# Replacing residues in a minibinder against an AbiEi antitoxin domain protein

The starting design is an 87-residue minibinder whose two helices, joined by a short loop, both lie against the target, an AbiEi antitoxin C-terminal domain-containing protein from Bacteroidota. Every structure and binding effect described here comes from computation, with no experiment behind it.

Target sequence: MRMNEQTLRQQILSSENDTIFFRNDFPQYHPESVGRILTDLTEKGELVRISSGIYVKPRMSRFGPIMPSIEHIVKAISIRDKAQILPSGETALNALGLSTQVPMSYSFLTTGSARKLAIGKRQVTLKRGVPRNFAYKTQLIALIVQALRCLGEPNVSPKELEQIQRLVIKESDRQALICDVQIMPGWMKKIIKPMIK

Starting design: NILKKILKILEKILDKLFEIIEKEYDELNEIISKVIDKVEEKGDTEESYKEYEEEYEEYEPYMERIEILDKLDSKVDKLIIKVQKLQ

Computed backbone of the complex, before any changes:
Amino acid sequence: MRMNEQTLRQQILSSENDTIFFRNDFPQYHPESVGRILTDLTEKGELVRISSGIYVKPRMSRFGPIMPSIEHIVKAISIRDKAQILPSGETALNALGLSTQVPMSYSFLTTGSARKLAIGKRQVTLKRGVPRNFAYKTQLIALIVQALRCLGEPNVSPKELEQIQRLVIKESDRQALICDVQIMPGWMKKIIKPMIK
Amino acid sequence: NILKKILKILEKILDKLFEIIEKEYDELNEIISKVIDKVEEKGDTEESYKEYEEEYEEYEPYMERIEILDKLDSKVDKLIIKVQKLQ
Repeated sequence: MRMNEQTLRQQILSSENDTIFFRNDFPQYHPESVGRILTDLTEKGELVRISSGIYVKPRMSRFGPIMPSIEHIVKAISIRDKAQILPSGETALNALGLSTQVPMSYSFLTTGSARKLAIGKRQVTLKRGVPRNFAYKTQLIALIVQALRCLGEPNVSPKELEQIQRLVIKESDRQALICDVQIMPGWMKKIIKPMIK
Repeated sequence: NILKKILKILEKILDKLFEIIEKEYDELNEIISKVIDKVEEKGDTEESYKEYEEEYEEYEPYMERIEILDKLDSKVDKLIIKVQKLQ
């Protein structure tokens, strides 16, 4: 029992900075021991709790812990879940340069488990998405679909269309882009198809 | 000694709360999976996407419940720390 706890403690402390730990990923240890060690390491500042059962080993500075980016954390969760993720809502708008506001809430679609996280002052929502959202070959079209759905058809401005057009022109994989446009929702296809030459 | 007994109780509460939260997430995600299956059976249309979003909004209160439980989990964690400091 004590040897197992020391081994788990050492495993966590010897891990690289920015590593994400899940309480359920230590089945070789007694559940109460895992919980106690994670709580103790969090109290000591070695870990930061971002959700029940999910902890981050931060980088340490003279001013306190430095958390990895939201993108890093969400990617690590997606890898563990063997899931795809896709920015949605306002997060998708920001990813395309359609919004300049720094959000306090982040939103992603996932093929894995829906979940909410608190990362510092920011909230992150993982929402289950239907498979069609993940069927695009280009990240660009997947994001554009999310952005247009967030804006709504009657609310897409000329300035937003200009930005989207700039991004479409820069996309290097023209064949994938052509394929992706064909499977977009009808009203979005009407907007994007003229941009592809 | 009394503080040690209190600490043991709090640690058990924390373990149980984690189990409850994980079970709530599992149940929610199972329900969501069934909704997705129904949407896919109806076909991949704009109407079926809208229906999915409407039905998904009915499950937002479950996510809010889980968030409340998560905050309680965090408060129990902090209480354990306070009790440890009294020893």

On the binder's first helix, F18 rests against target R23, N24, S52 and G53. The loop end sits near target V130, P131 and R132. The second helix runs back past target K127 and K116, pairs D70 and D73 with target R49, and ends near target T39 and E43. Each trial alters the baseline, meaning the best design so far.

## Trial 1: E24->L/D77->F

Does E24->L/D77->F strengthen the binder's predicted hold?

Result: No, predicted binding stays roughly where it was.

Position 24 has no steady target contact in either form. On the second helix, D77 hydrogen-bonds to target T39, which phenylalanine's side chain cannot do. The binder adopts another pose, with F77 against the hydrophobic target I183. The starting design remains the baseline.

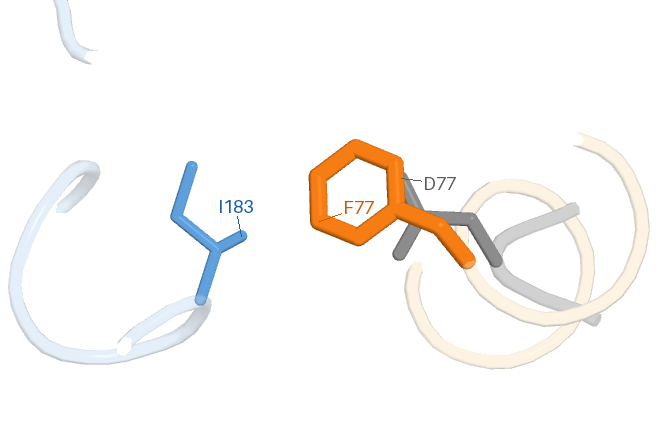
D77->F near target I183, with the old binder overlaid on the new pose (old side chain gray, new orange, target blue). Each close-up shows one of several predicted models, with close polar atoms joined by dashes; a bond that most other predictions lack is treated as absent in the text.

## Trial 2: D77->E/I81->M

True or false: with D77->E/I81->M, the binder is predicted to bind less well than the baseline.

Result: False; it is predicted to bind better.

E77 keeps the hydrogen bond to target T39 and adds one to target Y55, plus a salt bridge to target R49. Glutamate's extra carbon plausibly supplies the reach. One turn along, I81 touches target E43, while flexible M81 also meets target T39 and T42. Both replacements carry forward, though their contributions cannot be separated.

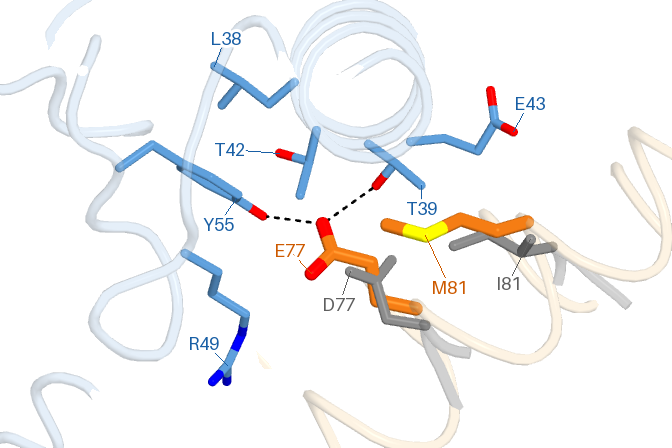
D77->E/I81->M with target T39, T42, E43, R49 and Y55.

## Trial 3: E40->I/E46->D/E67->M

Would E40->I/E46->D/E67->M make any difference to binding?

Result: Yes, predicted binding is stronger.

Just past the loop, shortening E46 to aspartate switches its salt bridge from target R149 to R132. I40 keeps the contact with target P131, whose nonpolar ring may suit it. M67 gives up a salt bridge to target K116 but still lies against it, and binder M63 gains contact with target A114. No single replacement can claim the gain, and all three join the baseline.

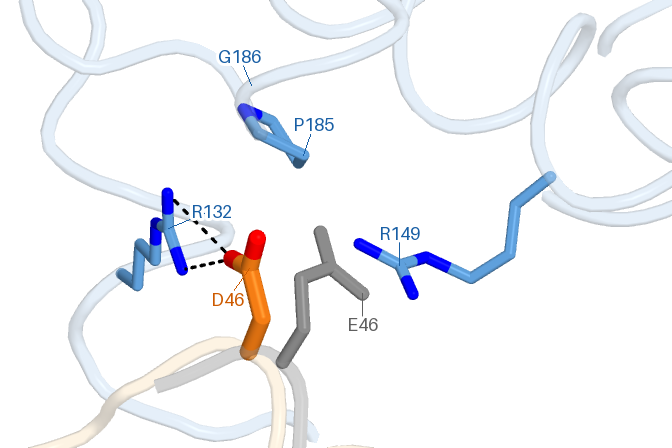
E46->D with target R132, R149 and P185.

## Trial 4: D44->E/E53->R

Is the predicted effect of D44->E/E53->R on affinity enhancing, neutral or detrimental?

Result: Neutral, so the baseline stays.

In the loop, E44 preserves the hydrogen bond to the backbone of target R132. Reversing the charge at 53 removes a salt bridge to target K127 and puts arginine beside the positive target R149. The contacts do not explain why this is tolerated.

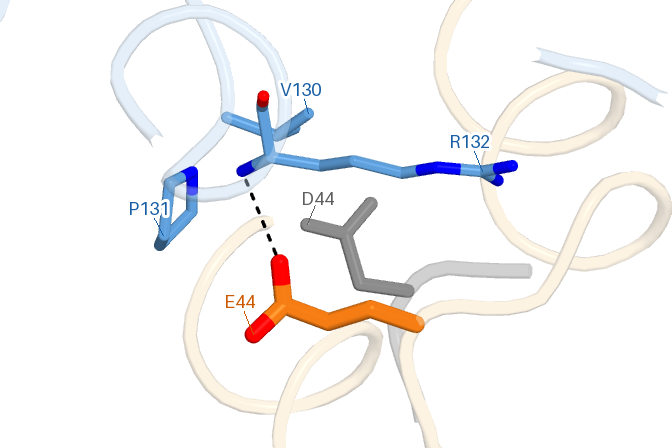
D44->E beside target V130, P131 and R132.

## Trial 5: I40->Y/K85->R

Does I40->Y/K85->R tighten the modelled grip?

Result: No, predicted binding is about the same.

Tyrosine at 40 touches target V130 in place of P131. Near the binder's end, R85 adds a salt bridge to the existing contact with target E43. Binder E22 and D44 each lose a hydrogen bond, perhaps offsetting it. Neither replacement is kept.

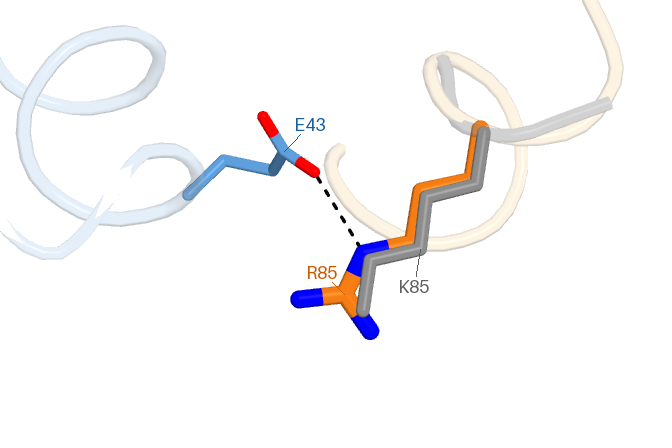
K85->R beside target E43.

## Trial 6: E11->R/S33->G

True or false: E11->R/S33->G weakens predicted binding.

Result: False; the variant is expected to bind about as well.

On the first helix, R11 still touches target R36 and gains a salt bridge to target D40. Glycine at 33 loses serine's hydrogen bond to target R128. Gain and loss may cancel, or both may matter little. The baseline stands.

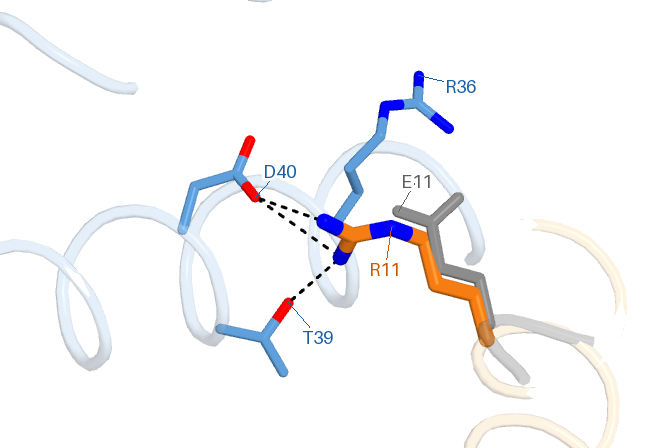
E11->R with target R36, T39 and D40.

## Trial 7: S33->D/I40->T/D73->E

Would S33->D/I40->T/D73->E change how well the binder holds on?

Result: No, predicted binding is essentially unchanged.

D33 turns a hydrogen bond with target R128 into a salt bridge, while the smaller T40 only grazes target P131. E73 keeps aspartate's bonds to target R49 and S52, suggesting that either acid fits. Elsewhere, binder E11 regains a salt bridge to target R36, but some hydrogen bonds disappear. Nothing carries forward.

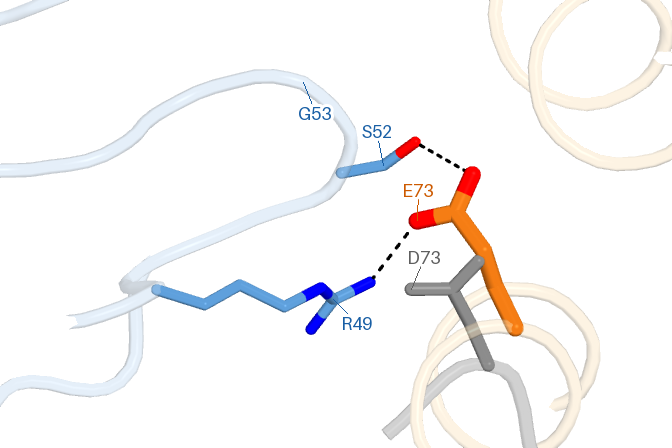
D73->E with target R49, S52 and G53.

## Trial 8: N29->Y/D46->S/E53->L

How does N29->Y/D46->S/E53->L rate for predicted affinity: enhancing, neutral or detrimental?

Result: Strongly detrimental, and the variant is dropped.

In the baseline, N29 hydrogen-bonds to the backbone of target A114, while D46 and E53 pair with target R132 and K127. The variant cannot be placed reliably, so its contacts are unknown. Tyrosine may crowd the site, and losing two acids may weaken attraction to this positive surface.

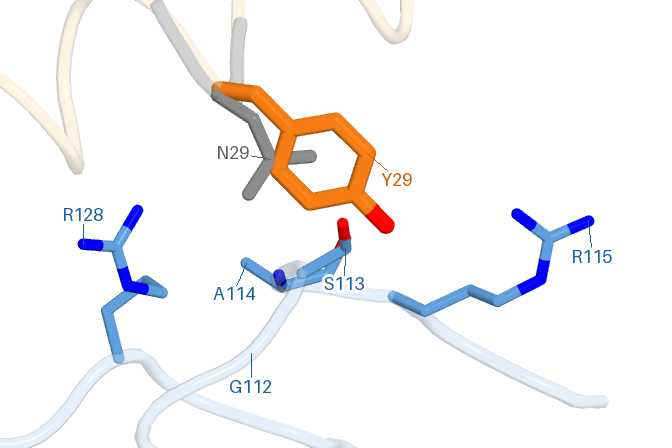
N29->Y overlaid on the earlier pose, near target S113, A114 and R115.

## Trial 9: E22->Y/M63->K/Q84->F

Does E22->Y/M63->K/Q84->F strengthen the computed interaction?

Result: No, predicted binding gets weaker.

Baseline E22 bonds to target N24 and R115, and M63 lies against target A114, R115 and K116. Removing an acid and adding lysine near those positive residues is plausibly unfavorable. The binder repositions, with Y22 at target V130 and R149, F84 at target I178 and Q182, and K63 lacking a steady partner. The baseline holds.

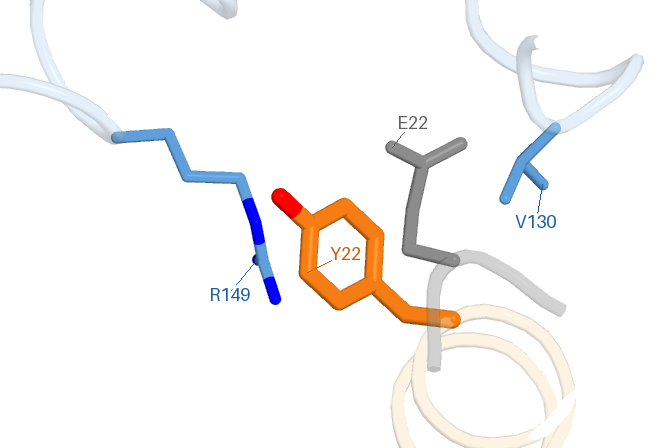
E22->Y near target V130 and R149, with the old binder overlaid on the new pose.

## Trial 10: I21->F/D46->H

True or false: with I21->F/D46->H, predicted binding falls below the baseline.

Result: True, by a wide margin.

Baseline I21 touches target S52, and D46 pairs with target R132. In a changed pose, F21 meets target V130 and H46 hydrogen-bonds to target E32. Added bulk at 21, the lost charge at 46, or both could be responsible. Neither is kept.

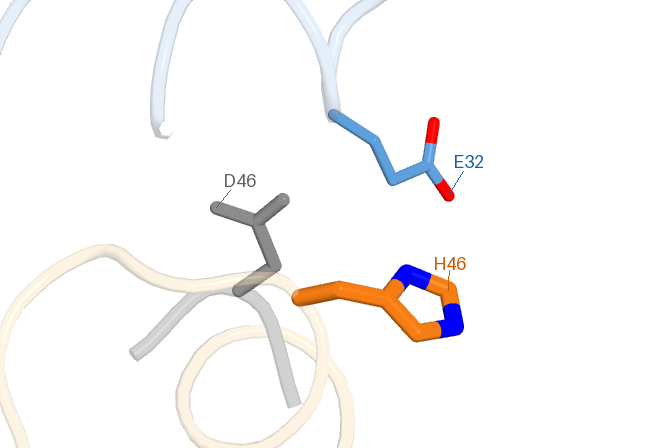
D46->H near target E32, with both binders in the new pose.

## Trial 11: D70->T/E77->I

Would D70->T/E77->I alter binding relative to the baseline?

Result: Yes, predicted binding is far weaker.

Both original acids form salt bridges with target R49 and hydrogen bonds nearby. Their uncharged replacements end up elsewhere, T70 on target P131 and I77 on target I183. This suggests that the acid cluster helps set the pose, and the baseline retains it.

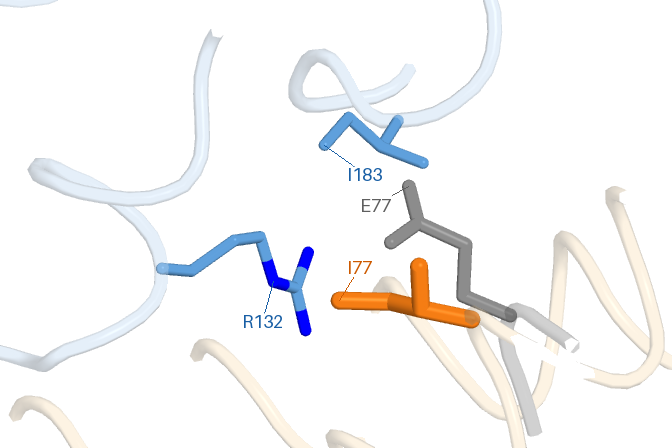
E77->I near target R132 and I183, with both binders in the new pose.

## Trial 12: M67->F/E77->D

Is M67->F/E77->D enhancing, neutral or detrimental for modelled affinity?

Result: Highly detrimental, so both are discarded.

The binder shifts, and F67 loses methionine's contact with target K116. D77 merely brushes target I183, whereas E77 bonds to target T39, R49 and Y55. Shorter reach may hurt, but the starting design sits at the original site with D77, so the rigid ring at 67 may share the blame.

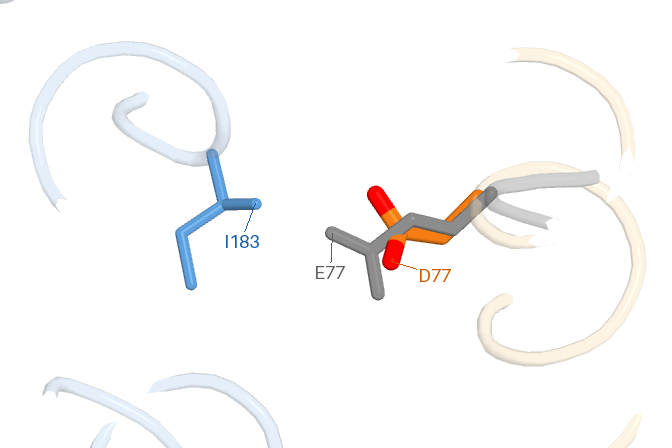
E77->D near target I183, with the old binder overlaid on the new pose.

## Trial 13: L14->I/F18->L/I40->K

Does L14->I/F18->L/I40->K improve the predicted hold?

Result: No, modelled binding weakens.

Position 14 hardly reaches the target either way. L18 keeps most of phenylalanine's neighbors but misses target N24, and binder I21 loses target S52. K40 still touches target P131. Leucine may fill its patch less fully, though the new charge at 40 could also matter. The baseline is unchanged.

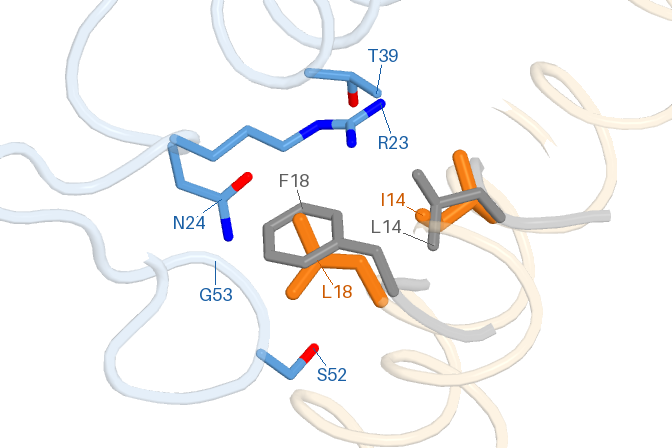
L14->I/F18->L with target R23, N24, T39, S52 and G53.

## Trial 14: I40->F/M81->K/K85->H

True or false: I40->F/M81->K/K85->H lowers predicted affinity.

Result: True, the variant is expected to bind less well.

The pose changes, taking position 40 from target P131 to R49 and S51. Baseline M81 touches target T42 and E43, and K85 also meets the latter, but neither replacement finds a steady partner. Lost packing at this helix end may contribute. The variant is set aside.

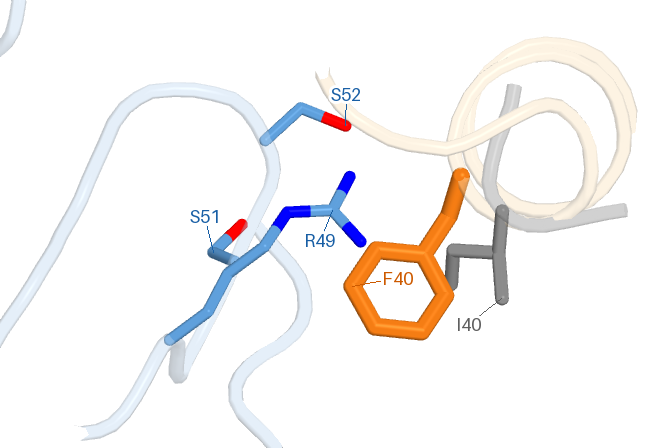
I40->F near target R49, S51 and S52, with both binders in the new pose.

## Trial 15: E22->L/I36->T

Would the binder hold on any differently with E22->L/I36->T?

Result: No, predicted binding is much the same.

L22 gives up the hydrogen bond to target N24 and the salt bridge to target R115. T36 only skims target R128, where isoleucine makes fuller contact. These first-helix contacts appear dispensable, although a restored salt bridge between binder E11 and target R36 may compensate. The baseline stays.

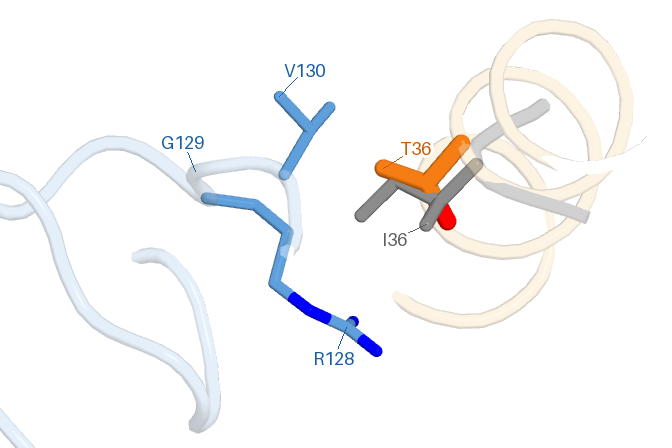
I36->T beside target R128, G129 and V130.

## Trial 16: Y56->E/D70->N

Is the computed effect of Y56->E/D70->N on affinity enhancing, neutral or detrimental?

Result: Detrimental, and neither is adopted.

Y56 rests on target K127, but E56 finds no lasting contact despite its complementary charge. Asparagine at 70 keeps aspartate's size without the charge needed for a salt bridge to target R49, and lands on target P131 in a new pose. Either loss could explain the result.

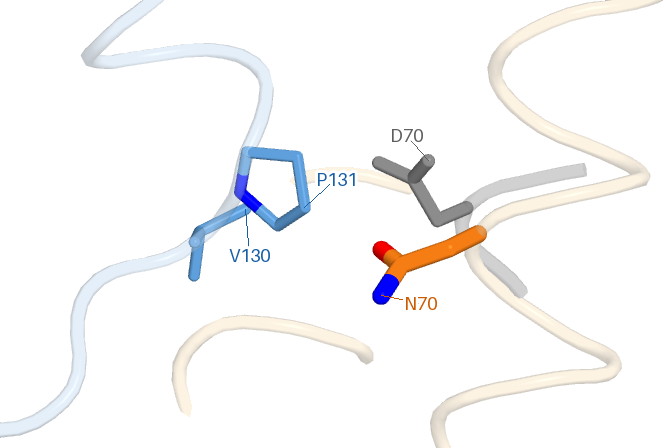
D70->N near target V130 and P131, with both binders in the new pose.

## Trial 17: D44->S/E77->F

Does D44->S/E77->F give a stronger predicted grip?

Result: No, predicted binding is much weaker.

The binder moves, so loop position 44 leaves target R132 and just grazes target R49. F77 lies against target R132, A135 and I183. Phenylalanine here is tolerated in trial 1, but now it displaces the better-connected glutamate, which may cost more. The loop replacement could also contribute. Both are dropped.

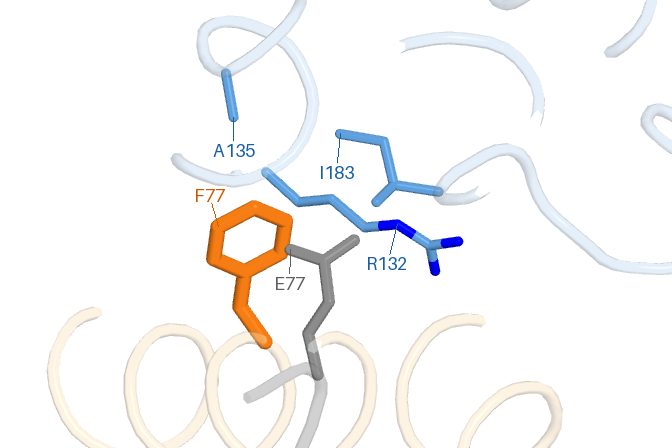
E77->F near target R132, A135 and I183, with both binders in the new pose.

## Trial 18: D73->N/S74->Y/I80->S

True or false: D73->N/S74->Y/I80->S leaves predicted binding short of the baseline.

Result: True, modelled binding is weaker.

Baseline D73 bonds to target R49 and S52, S74 lightly touches target R49, and I80 rests on target T39. In the variant's different pose, N73 and Y74 gather at target P131, and S80 has no steady contact. Lost charge, added bulk and reduced packing are all possible causes. None of these replacements is kept.

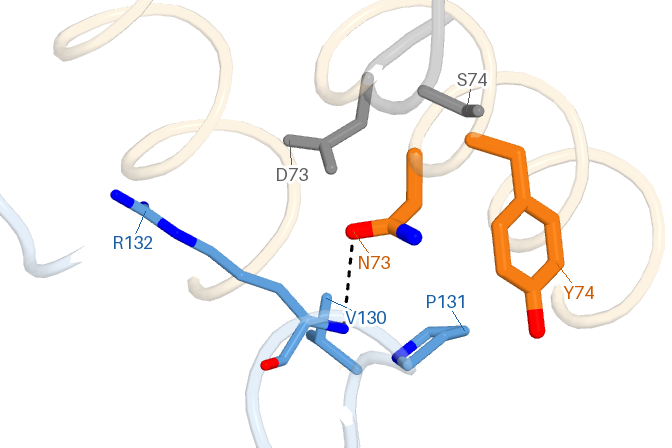
D73->N/S74->Y near target V130, P131 and R132, with both binders in the new pose.

## The final design: E40->I/E46->D/E67->M/D77->E/I81->M

The best design combines the replacements from trials 2 and 3. It has a confidently modelled interface and is predicted to bind far better than the start.

Final sequence: NILKKILKILEKILDKLFEIIEKEYDELNEIISKVIDKVIEKGDTDESYKEYEEEYEEYEPYMERIMILDKLDSKVEKLIMKVQKLQ

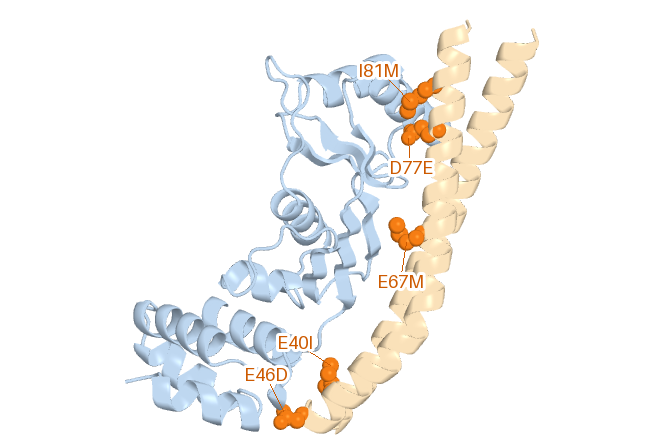
The final complex, with the target pale blue, the binder pale orange and side chains that differ from the start as orange spheres.

## What this target wants from a binder

The predictions most clearly favor acids at binder positions 70, 73 and 77, surrounding target R49. Aspartate serves at 70, either acid at 73, and glutamate at 77, where it also reaches target Y55. Every variant that removes one of these charges changes pose, although each carries other replacements too.

Around that cluster, the favored design supplies packing: aromatic F18 and Y56, hydrophobic I21, I40 and I80, and flexible methionines at 63, 67 and 81. It also keeps a compact hydrogen-bonding side chain at 29 and a short acid at 46, facing target R132. Binder positions 11, 33 and 36 look more forgiving, and 40 accepts tyrosine or threonine in the combinations tried.

Because replacements always come in groups here, the cautions are inferences. The predictions argue against shrinking F18, adding bulky rings at 21, 29 or 67, placing lysine at 63 or 81, and above all stripping negative charge from the side chains that face target R49 and R132.